Tuning a minibinder against a bacterial antibiotic biosynthesis monooxygenase

A histidine was the most distinctive residue of this site on the bacterial antibiotic biosynthesis monooxygenase. It sat in a helix just after a proline, on a surface that also offered a leucine, an alanine-containing loop and several acidic side chains. Every structure here was predicted, and every change in binding was a computer model's estimate, with nothing measured.

The target sequence: MIQVIASISYDSSKSDELREILNWIVPLVHAEAGCRKYLPTVDCPMGLAIQETDSRVFTMVEEWEDEASLQAHLAAPHMDEFRERVQGIVTGVTVKVLKDF

The starting minibinder, 94 residues long: MSERVERLREVLEEIIEAFEEEVGGDGRRYRSLGYLFLSNIDWLMRARSPEEVERVKEKLRILIRILEEQAEEADPAVSEFLASLREIVLELIQ

Predicted starting complex, target first:
Amino acid sequence: MIQVIASISYDSSKSDELREILNWIVPLVHAEAGCRKYLPTVDCPMGLAIQETDSRVFTMVEEWEDEASLQAHLAAPHMDEFRERVQGIVTGVTVKVLKDF
Amino acid sequence: MSERVERLREVLEEIIEAFEEEVGGDGRRYRSLGYLFLSNIDWLMRARSPEEVERVKEKLRILIRILEEQAEEADPAVSEFLASLREIVLELIQ
Repeated sequence: MIQVIASISYDSSKSDELREILNWIVPLVHAEAGCRKYLPTVDCPMGLAIQETDSRVFTMVEEWEDEASLQAHLAAPHMDEFRERVQGIVTGVTVKVLKDF
Repeated sequence: MSERVERLREVLEEIIEAFEEEVGGDGRRYRSLGYLFLSNIDWLMRARSPEEVERVKEKLRILIRILEEQAEEADPAVSEFLASLREIVLELIQ
């Protein structure tokens, strides 16, 4: 089981356009073999001193059966199209790929 | 089941290739649906437990819902392609 936390920086003036793109891509990713979770999230401020927040970042929370499933996802045609459609909207991506401790 | 699924996979590949040839670049979003159907059919051919089979069927049901939504917007050639895919998938998940 592979967990992924992707921090995605974006142009907040285009948040409606981004939401439409996410509405299109999320069902397609849910239909991928080995996809267990694919959920776009935003910060939920709790006032915790150690909590990091950034309103210009949304976080994709993902779960995949195995490394092969994640690799197939990254190479999928709809992910190529997603990357094209978010050009000029997404300004940066950092990712953590995680497995059980 | 393996031989029947493999035959249906071959028919699906032919339909997808013919459609991509007909619509070219305009059919790019439908190419993703073809990819998803083929990859889940490959998973079905390799499935070793009833639990895996049910997980694949769940994915195929998601894909049918997406097909139905897109067919409402499509011109006739695309609608015929989507109906063909739907028919093949329904046969696989019976």

The binder used its second and third helices. On helix 2, Ser32, Tyr35 and Leu36 gathered around that histidine, target His78, while Arg28 formed a salt bridge with target Glu84, and Asn40 and Trp43 met target Ala31 and Ala33. On helix 3, Lys59 hydrogen bonded to the backbone of target His30, Glu32 and Cys35, and Arg55 paired with target Glu65. All mutations below were in the binder, and each step was built on and compared with the working design, meaning the best one up to that point.

The first step, Lys59Glu/Ile62Ala, ranked far worse than the start. Both helix 3 residues had rested against target His30 and Ala31, and the variant could not be placed on the target with confidence. Backbone carbonyls suit a lysine's ammonium group and repel a carboxylate, a plausible explanation, although the shortened side chain at 62 may also have mattered.

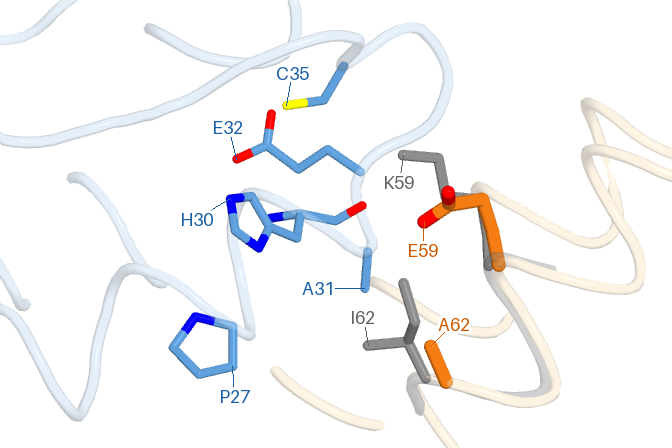
Lys59Glu/Ile62Ala laid onto the earlier pose, with old side chains gray, new ones orange, and target residues including His30, Glu32 and Cys35 blue. In every panel, a dashed line is a polar contact in that particular model; only those that persist from model to model count as bonds in the text.

Arg48Glu/Leu67Ile scored level with the start and was not kept. Neither loop position 48 nor helix 3 position 67 made steady contact with the target before or after, which probably explains why even a charge reversal was tolerated.

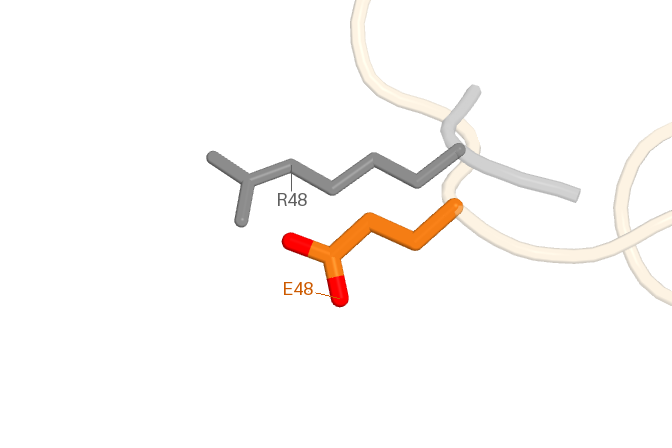
Arg48Glu, with no target residue close enough to draw.

With Arg28Lys/Lys59Leu, the modelled interface deteriorated sharply. No reliable pose remained to inspect. Lysine kept the charge that had paired with target Glu84, though with less reach, while a leucine side chain could donate none of the hydrogen bonds binder Lys59 had made.

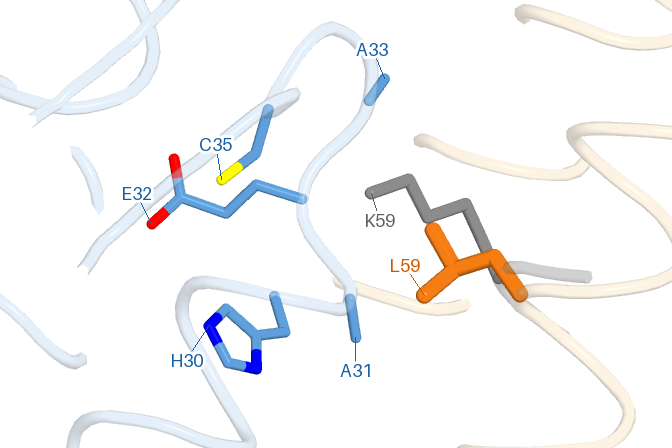
Lys59Leu laid onto the earlier pose, beside target His30, Ala31, Glu32, Ala33 and Cys35.

Ser32Ile/Ile62Lys ranked better and became the working design. Binder Ser32 had hydrogen bonded to the backbone of target His78. Isoleucine gave up that bond but packed against target Leu28 and Pro77 as well as His78, suggesting that this patch preferred a hydrophobic partner. Binder Lys62 stayed against target His30, and binder Asn40 and Trp43 picked up contacts with target Ala33 and Glu65, respectively. Neither mutation was tried alone, so the credit belonged to the pair.

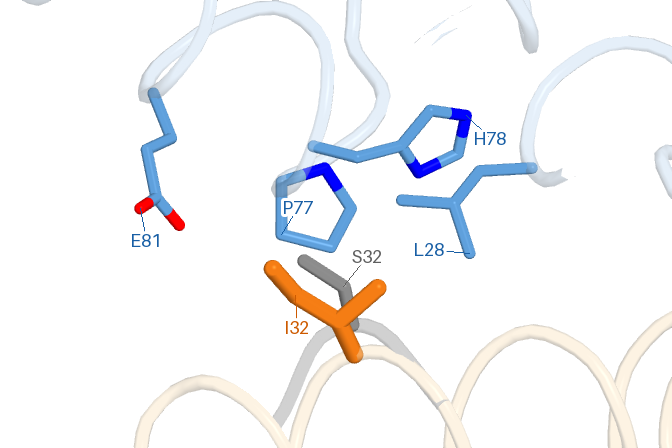
Ser32Ile among target Leu28, Pro77, His78 and Glu81.

Lys59Arg/Lys62Asn scored far below the new working design. Arginine kept the backbone hydrogen bond to target Glu32 but lost those to His30 and Cys35, and binder Asn62 had no steady partner. Positive charge alone may not have been enough at 59, where lysine's compact tip seemed to fit the backbone better than a broad guanidinium group.

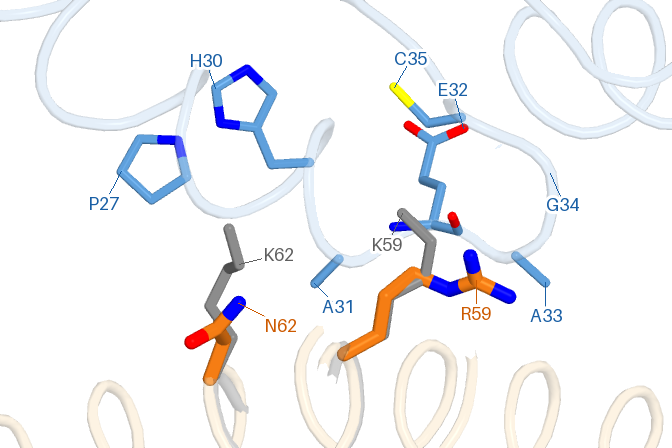
Lys59Arg/Lys62Asn with target Pro27 and the stretch from His30 to Cys35.

Ile32Trp/Asn40Ile, both on helix 2, ranked far worse. The model found no convincing placement. Tryptophan may have been too bulky for the space by target Leu28, Pro77 and His78, and isoleucine could not replace the asparagine's hydrogen bond to the backbone of target Ala31.

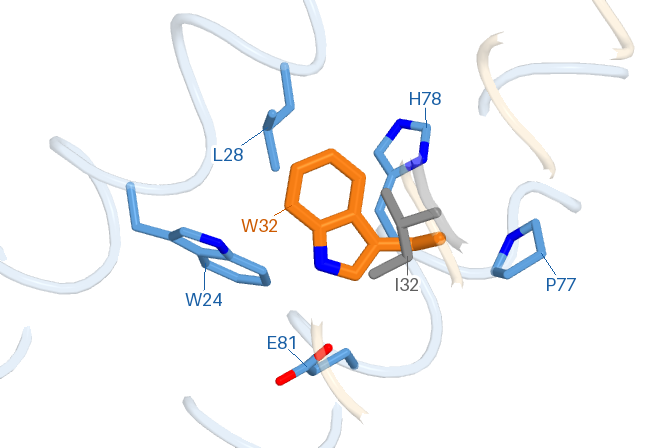
Ile32Trp near target Trp24, Leu28, Pro77, His78 and Glu81.

With Asp42Glu/Gln70Tyr, the modelled interface improved, and both mutations were carried forward. Position 42 on helix 2 had no steady target contact in either form. Tyr70 on helix 3 only grazed target Leu28, where glutamine had made no lasting contact, and binder Ile66 lost its packing against target Pro27. These contacts did not explain the gain.

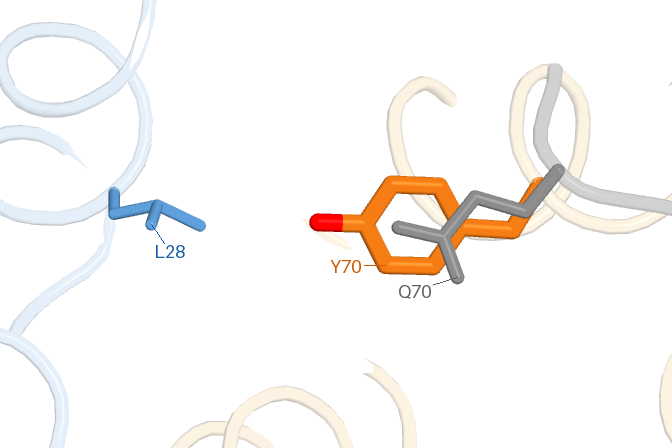
Gln70Tyr beside target Leu28.

Glu3Ala/Ser39Arg left the ranking essentially unchanged and was dropped. Position 3 on helix 1 did not engage the target. On helix 2, Ser39 had brushed target Ala33, and arginine merely added a glancing touch on target Ala72, while binder Tyr35 lost its packing against target His78.

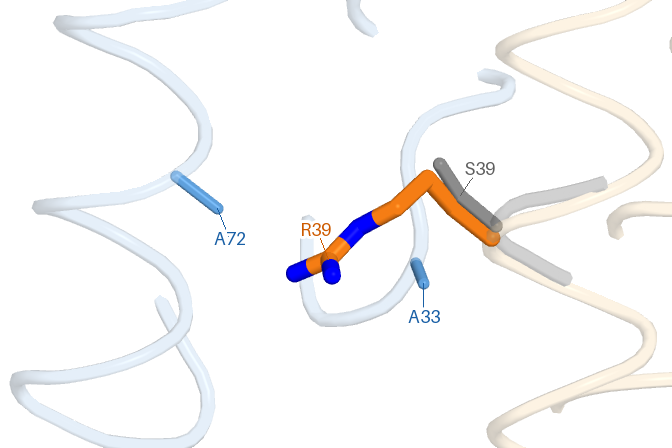
Ser39Arg near target Ala33 and Ala72.

Arg28Asn/Leu63Tyr scored far below the working design. By then binder Arg28 formed salt bridges with target Glu81 and Glu84, and the short, neutral asparagine managed only a hydrogen bond to Glu81. On helix 3, tyrosine hardly reached target Ala31, where leucine had packed. Binder Leu36 also shifted from target Leu28 and His78 to Ala31, so lost charge pairing was only one possible cause.

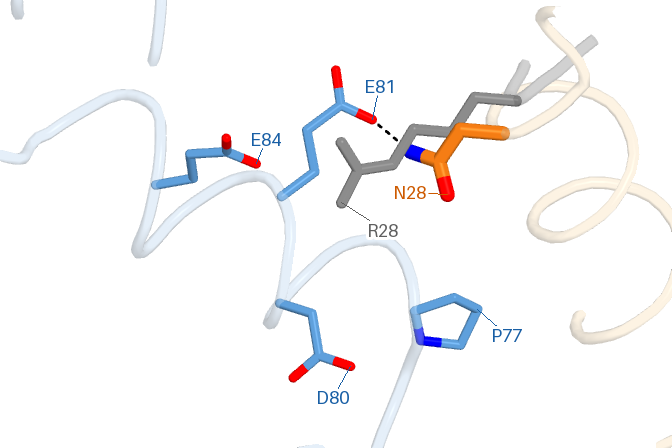
Arg28Asn facing target Pro77, Asp80, Glu81 and Glu84.

Met1Ser/Glu10Arg ranked about the same, so the working design stood. These positions, at the binder's N terminus and on helix 1, had no steady target contact with either set of side chains.

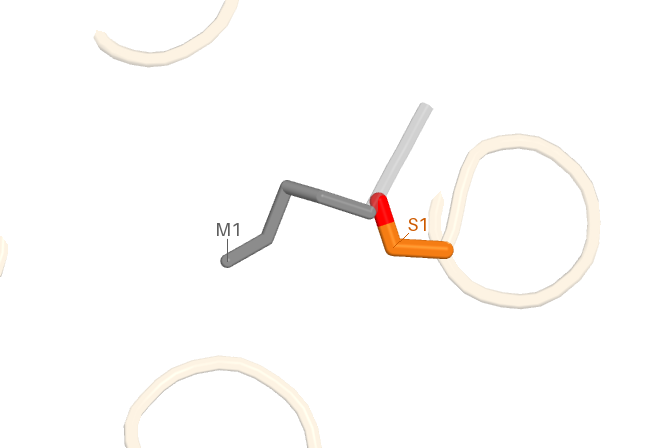
Met1Ser, with no target residue within drawing range.

Met1Ser/Ile16Leu scored on a par with the working design and was not adopted. Neither the terminus nor helix 1 position 16 engaged the target. Binder Ile66 regained its packing against target Pro27, with no evident benefit.

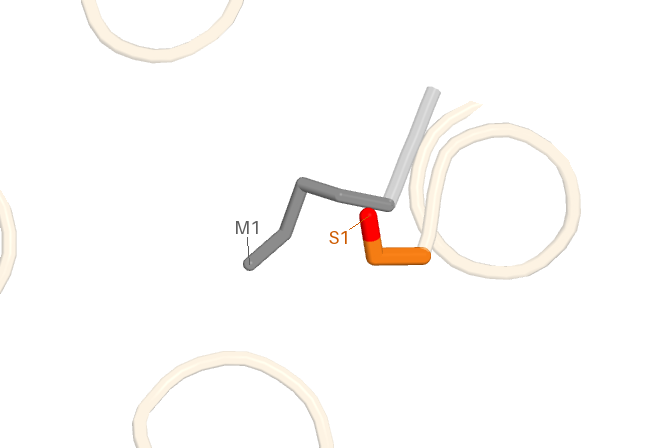
Met1Ser in this variant, with no target residue near enough to show.

The modelled interface deteriorated greatly with Ile32Trp/Tyr35Phe. Phenylalanine retained the tyrosine's packing against target Ala76, Pro77 and His78, whereas tryptophan held on to target Leu28 but lost Pro77 and His78. That hinted at excess bulk at binder position 32, consistent with the earlier tryptophan variant, though a role for the missing hydroxyl could not be excluded.

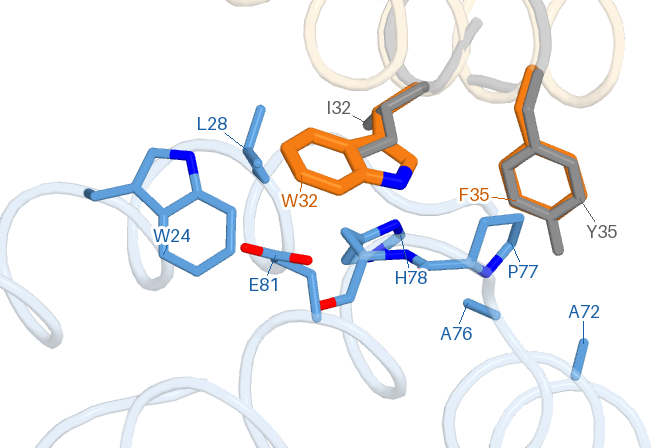
Ile32Trp/Tyr35Phe with target residues including Leu28, Ala76, Pro77 and His78.

Leu36Phe/Leu63Ala ranked far worse. Phenylalanine kept the leucine's contacts with target Leu28, Glu32 and His78 and added Ala31, which the shortened binder Ala63 now scarcely touched. Binder Arg28 also lost its salt bridge to target Glu81. Extra bulk on one helix apparently did not make up for trimming the other.

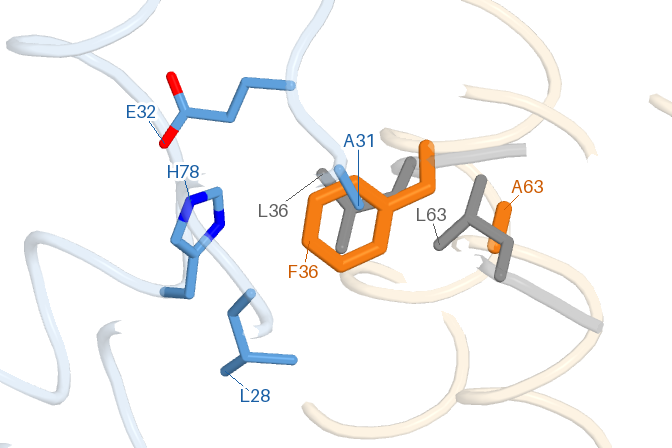
Leu36Phe/Leu63Ala around target Leu28, Ala31, Glu32 and His78.

Ile32Val/Leu36Tyr scored far below the working design. Both original side chains had packed against target Leu28 and His78, and the variant had no trustworthy pose. Valine may have underfilled that patch, or the larger, more polar tyrosine may have crowded it.

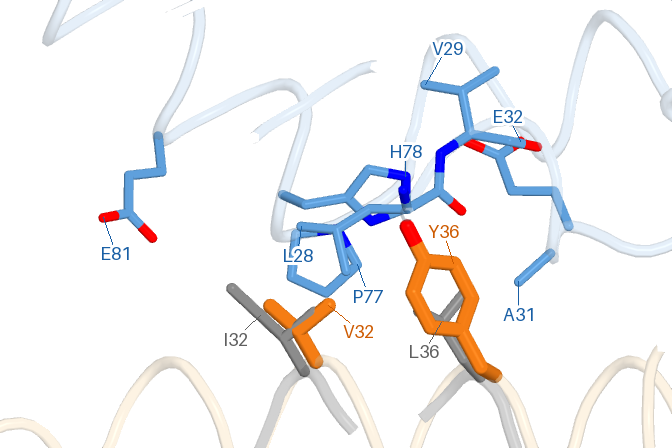
Ile32Val/Leu36Tyr with target residues including Leu28, Glu32, Pro77 and His78.

Arg28Lys/Ile66Lys ranked worse. Binder Lys28 kept the salt bridge to target Glu81 but not Glu84, suggesting that arginine's wider head was better at spanning both. On helix 3, Lys66 lost the isoleucine's light touch on target Pro27 and Leu28, and binder Lys62 came away from target His30 and Ala31.

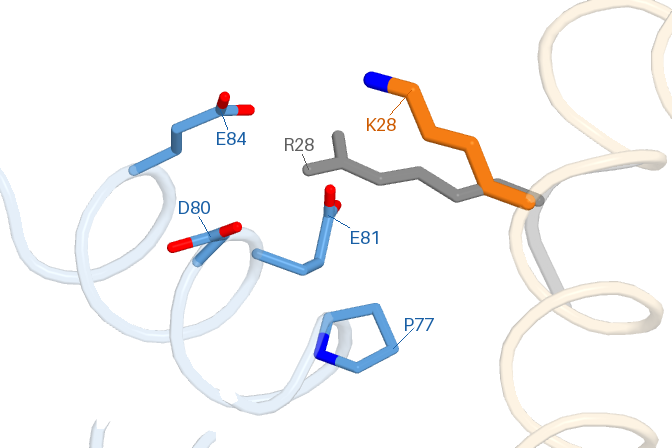
Arg28Lys facing target Pro77, Asp80, Glu81 and Glu84.

With Trp43Tyr/Lys62Pro, the modelled interface deteriorated badly. The tryptophan on helix 2 had covered target Ala33, Gly34 and Glu65, while tyrosine packed only against Ala33 and hydrogen bonded to Glu65. Proline lost the lysine's contacts with target His30 and Ala31 and, lacking a backbone NH, may also have disturbed helix 3.

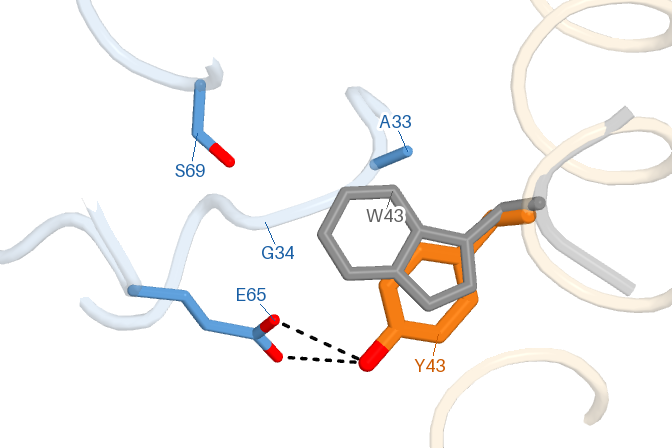
Trp43Tyr beside target Ala33, Gly34, Glu65 and Ser69.

Lys59Trp/Ile66Val scored below the working design. Tryptophan spread over the target loop from Glu32 to Cys35 and reached Glu65, but of the lysine's backbone hydrogen bonds it kept only the one to Cys35. Valine packed against target Leu28, while binder Tyr35 and Leu36 lost target His78 and Leu28, respectively. Broader loop coverage seemed a poor trade for what was lost.

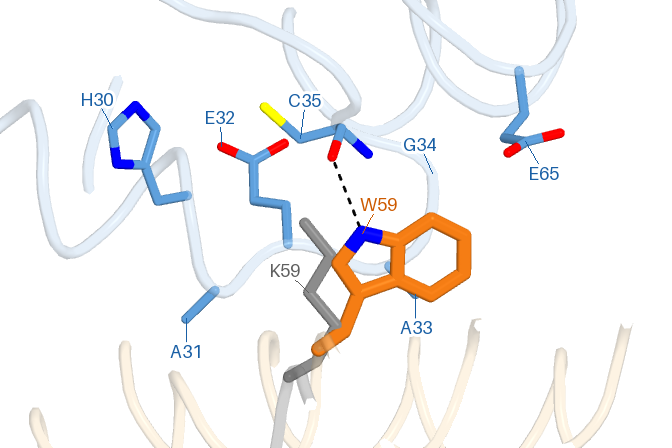
Lys59Trp with target Glu65 and the stretch from His30 to Cys35.

Trp43Leu/Ile66Leu ranked worse. Binder Leu43 kept target Ala33 but lost Gly34 and Glu65, Leu66 only skimmed target Leu28, and Lys62 lost its packing against target His30 and Ala31. As with tyrosine, the smaller side chain at 43 covered less than the indole had, which may have contributed.

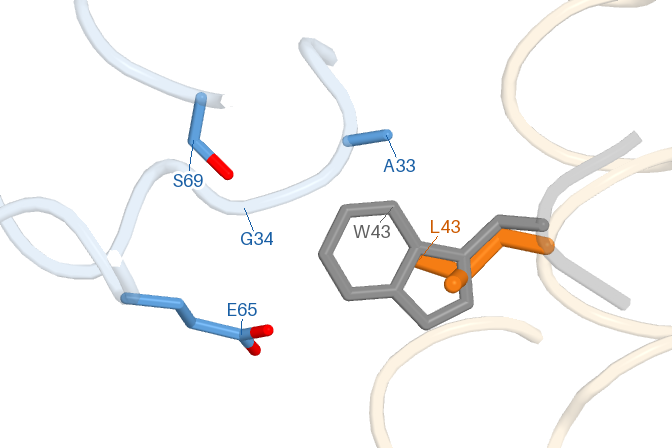
Trp43Leu beside target Ala33, Gly34, Glu65 and Ser69.

Asn40Ala/Ile66Trp scored far below the working design. Alanine removed the hydrogen bond to the backbone of target Ala31. Tryptophan packed against target Pro27, Leu28 and Ala31, but binder Arg28 lost target Glu81 and binder Tyr35 lost target His78. Either the missing bond or the added bulk could have changed how helix 2 sat.

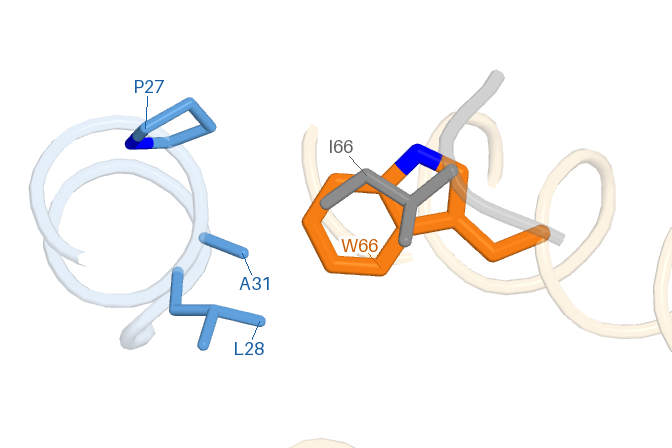
Ile66Trp against target Pro27, Leu28 and Ala31.

The best design overall carried Ser32Ile/Asp42Glu/Ile62Lys/Gln70Tyr. It ranked far better than the start, and its interface was predicted with confidence.

Its sequence: MSERVERLREVLEEIIEAFEEEVGGDGRRYRILGYLFLSNIEWLMRARSPEEVERVKEKLRKLIRILEEYAEEADPAVSEFLASLREIVLELIQ

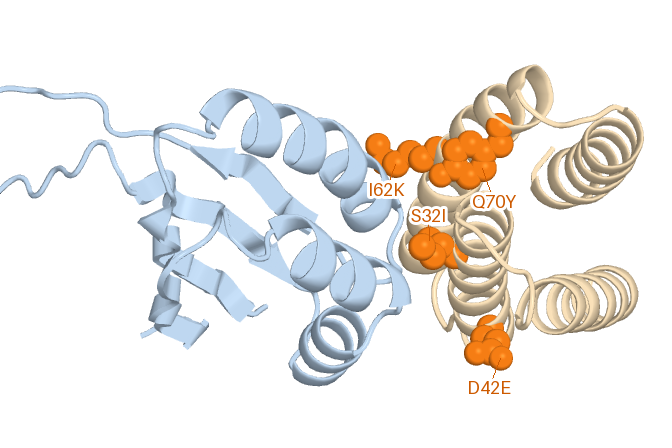
The final complex, with the target pale blue, the binder pale orange and the side chains that differ from the start as orange spheres.

Against this target, the predictions favored medium-sized hydrophobic side chains on the patch formed by its Leu28, Pro77 and His78, supplied by binder Ile32 and Leu36 with the ring of Tyr35 alongside. They favored hydrogen bond donors for the target backbone between His30 and Cys35, namely binder Lys59 and Asn40, and the broad ring of Trp43 over target Ala33, Gly34 and Glu65. Positive charges met the acidic residues, with binder Arg28 spanning target Glu81 and Glu84 and the unvaried Arg55 pairing with target Glu65. Binder Lys62 and Leu63 completed the cover over target His30 and Ala31, while Glu42 and Tyr70 were favored together for no clear structural reason.

Because mutations came in pairs, these preferences for single positions remained inferences. The variants that ranked lower argued against replacing binder Lys59, shortening Arg28, shrinking Trp43, removing the amide of Asn40, or putting aromatic bulk at 32 and 36. The predictions favored a close fit that preserved the backbone hydrogen bonds and salt bridges over larger side chains that simply touched more of the target.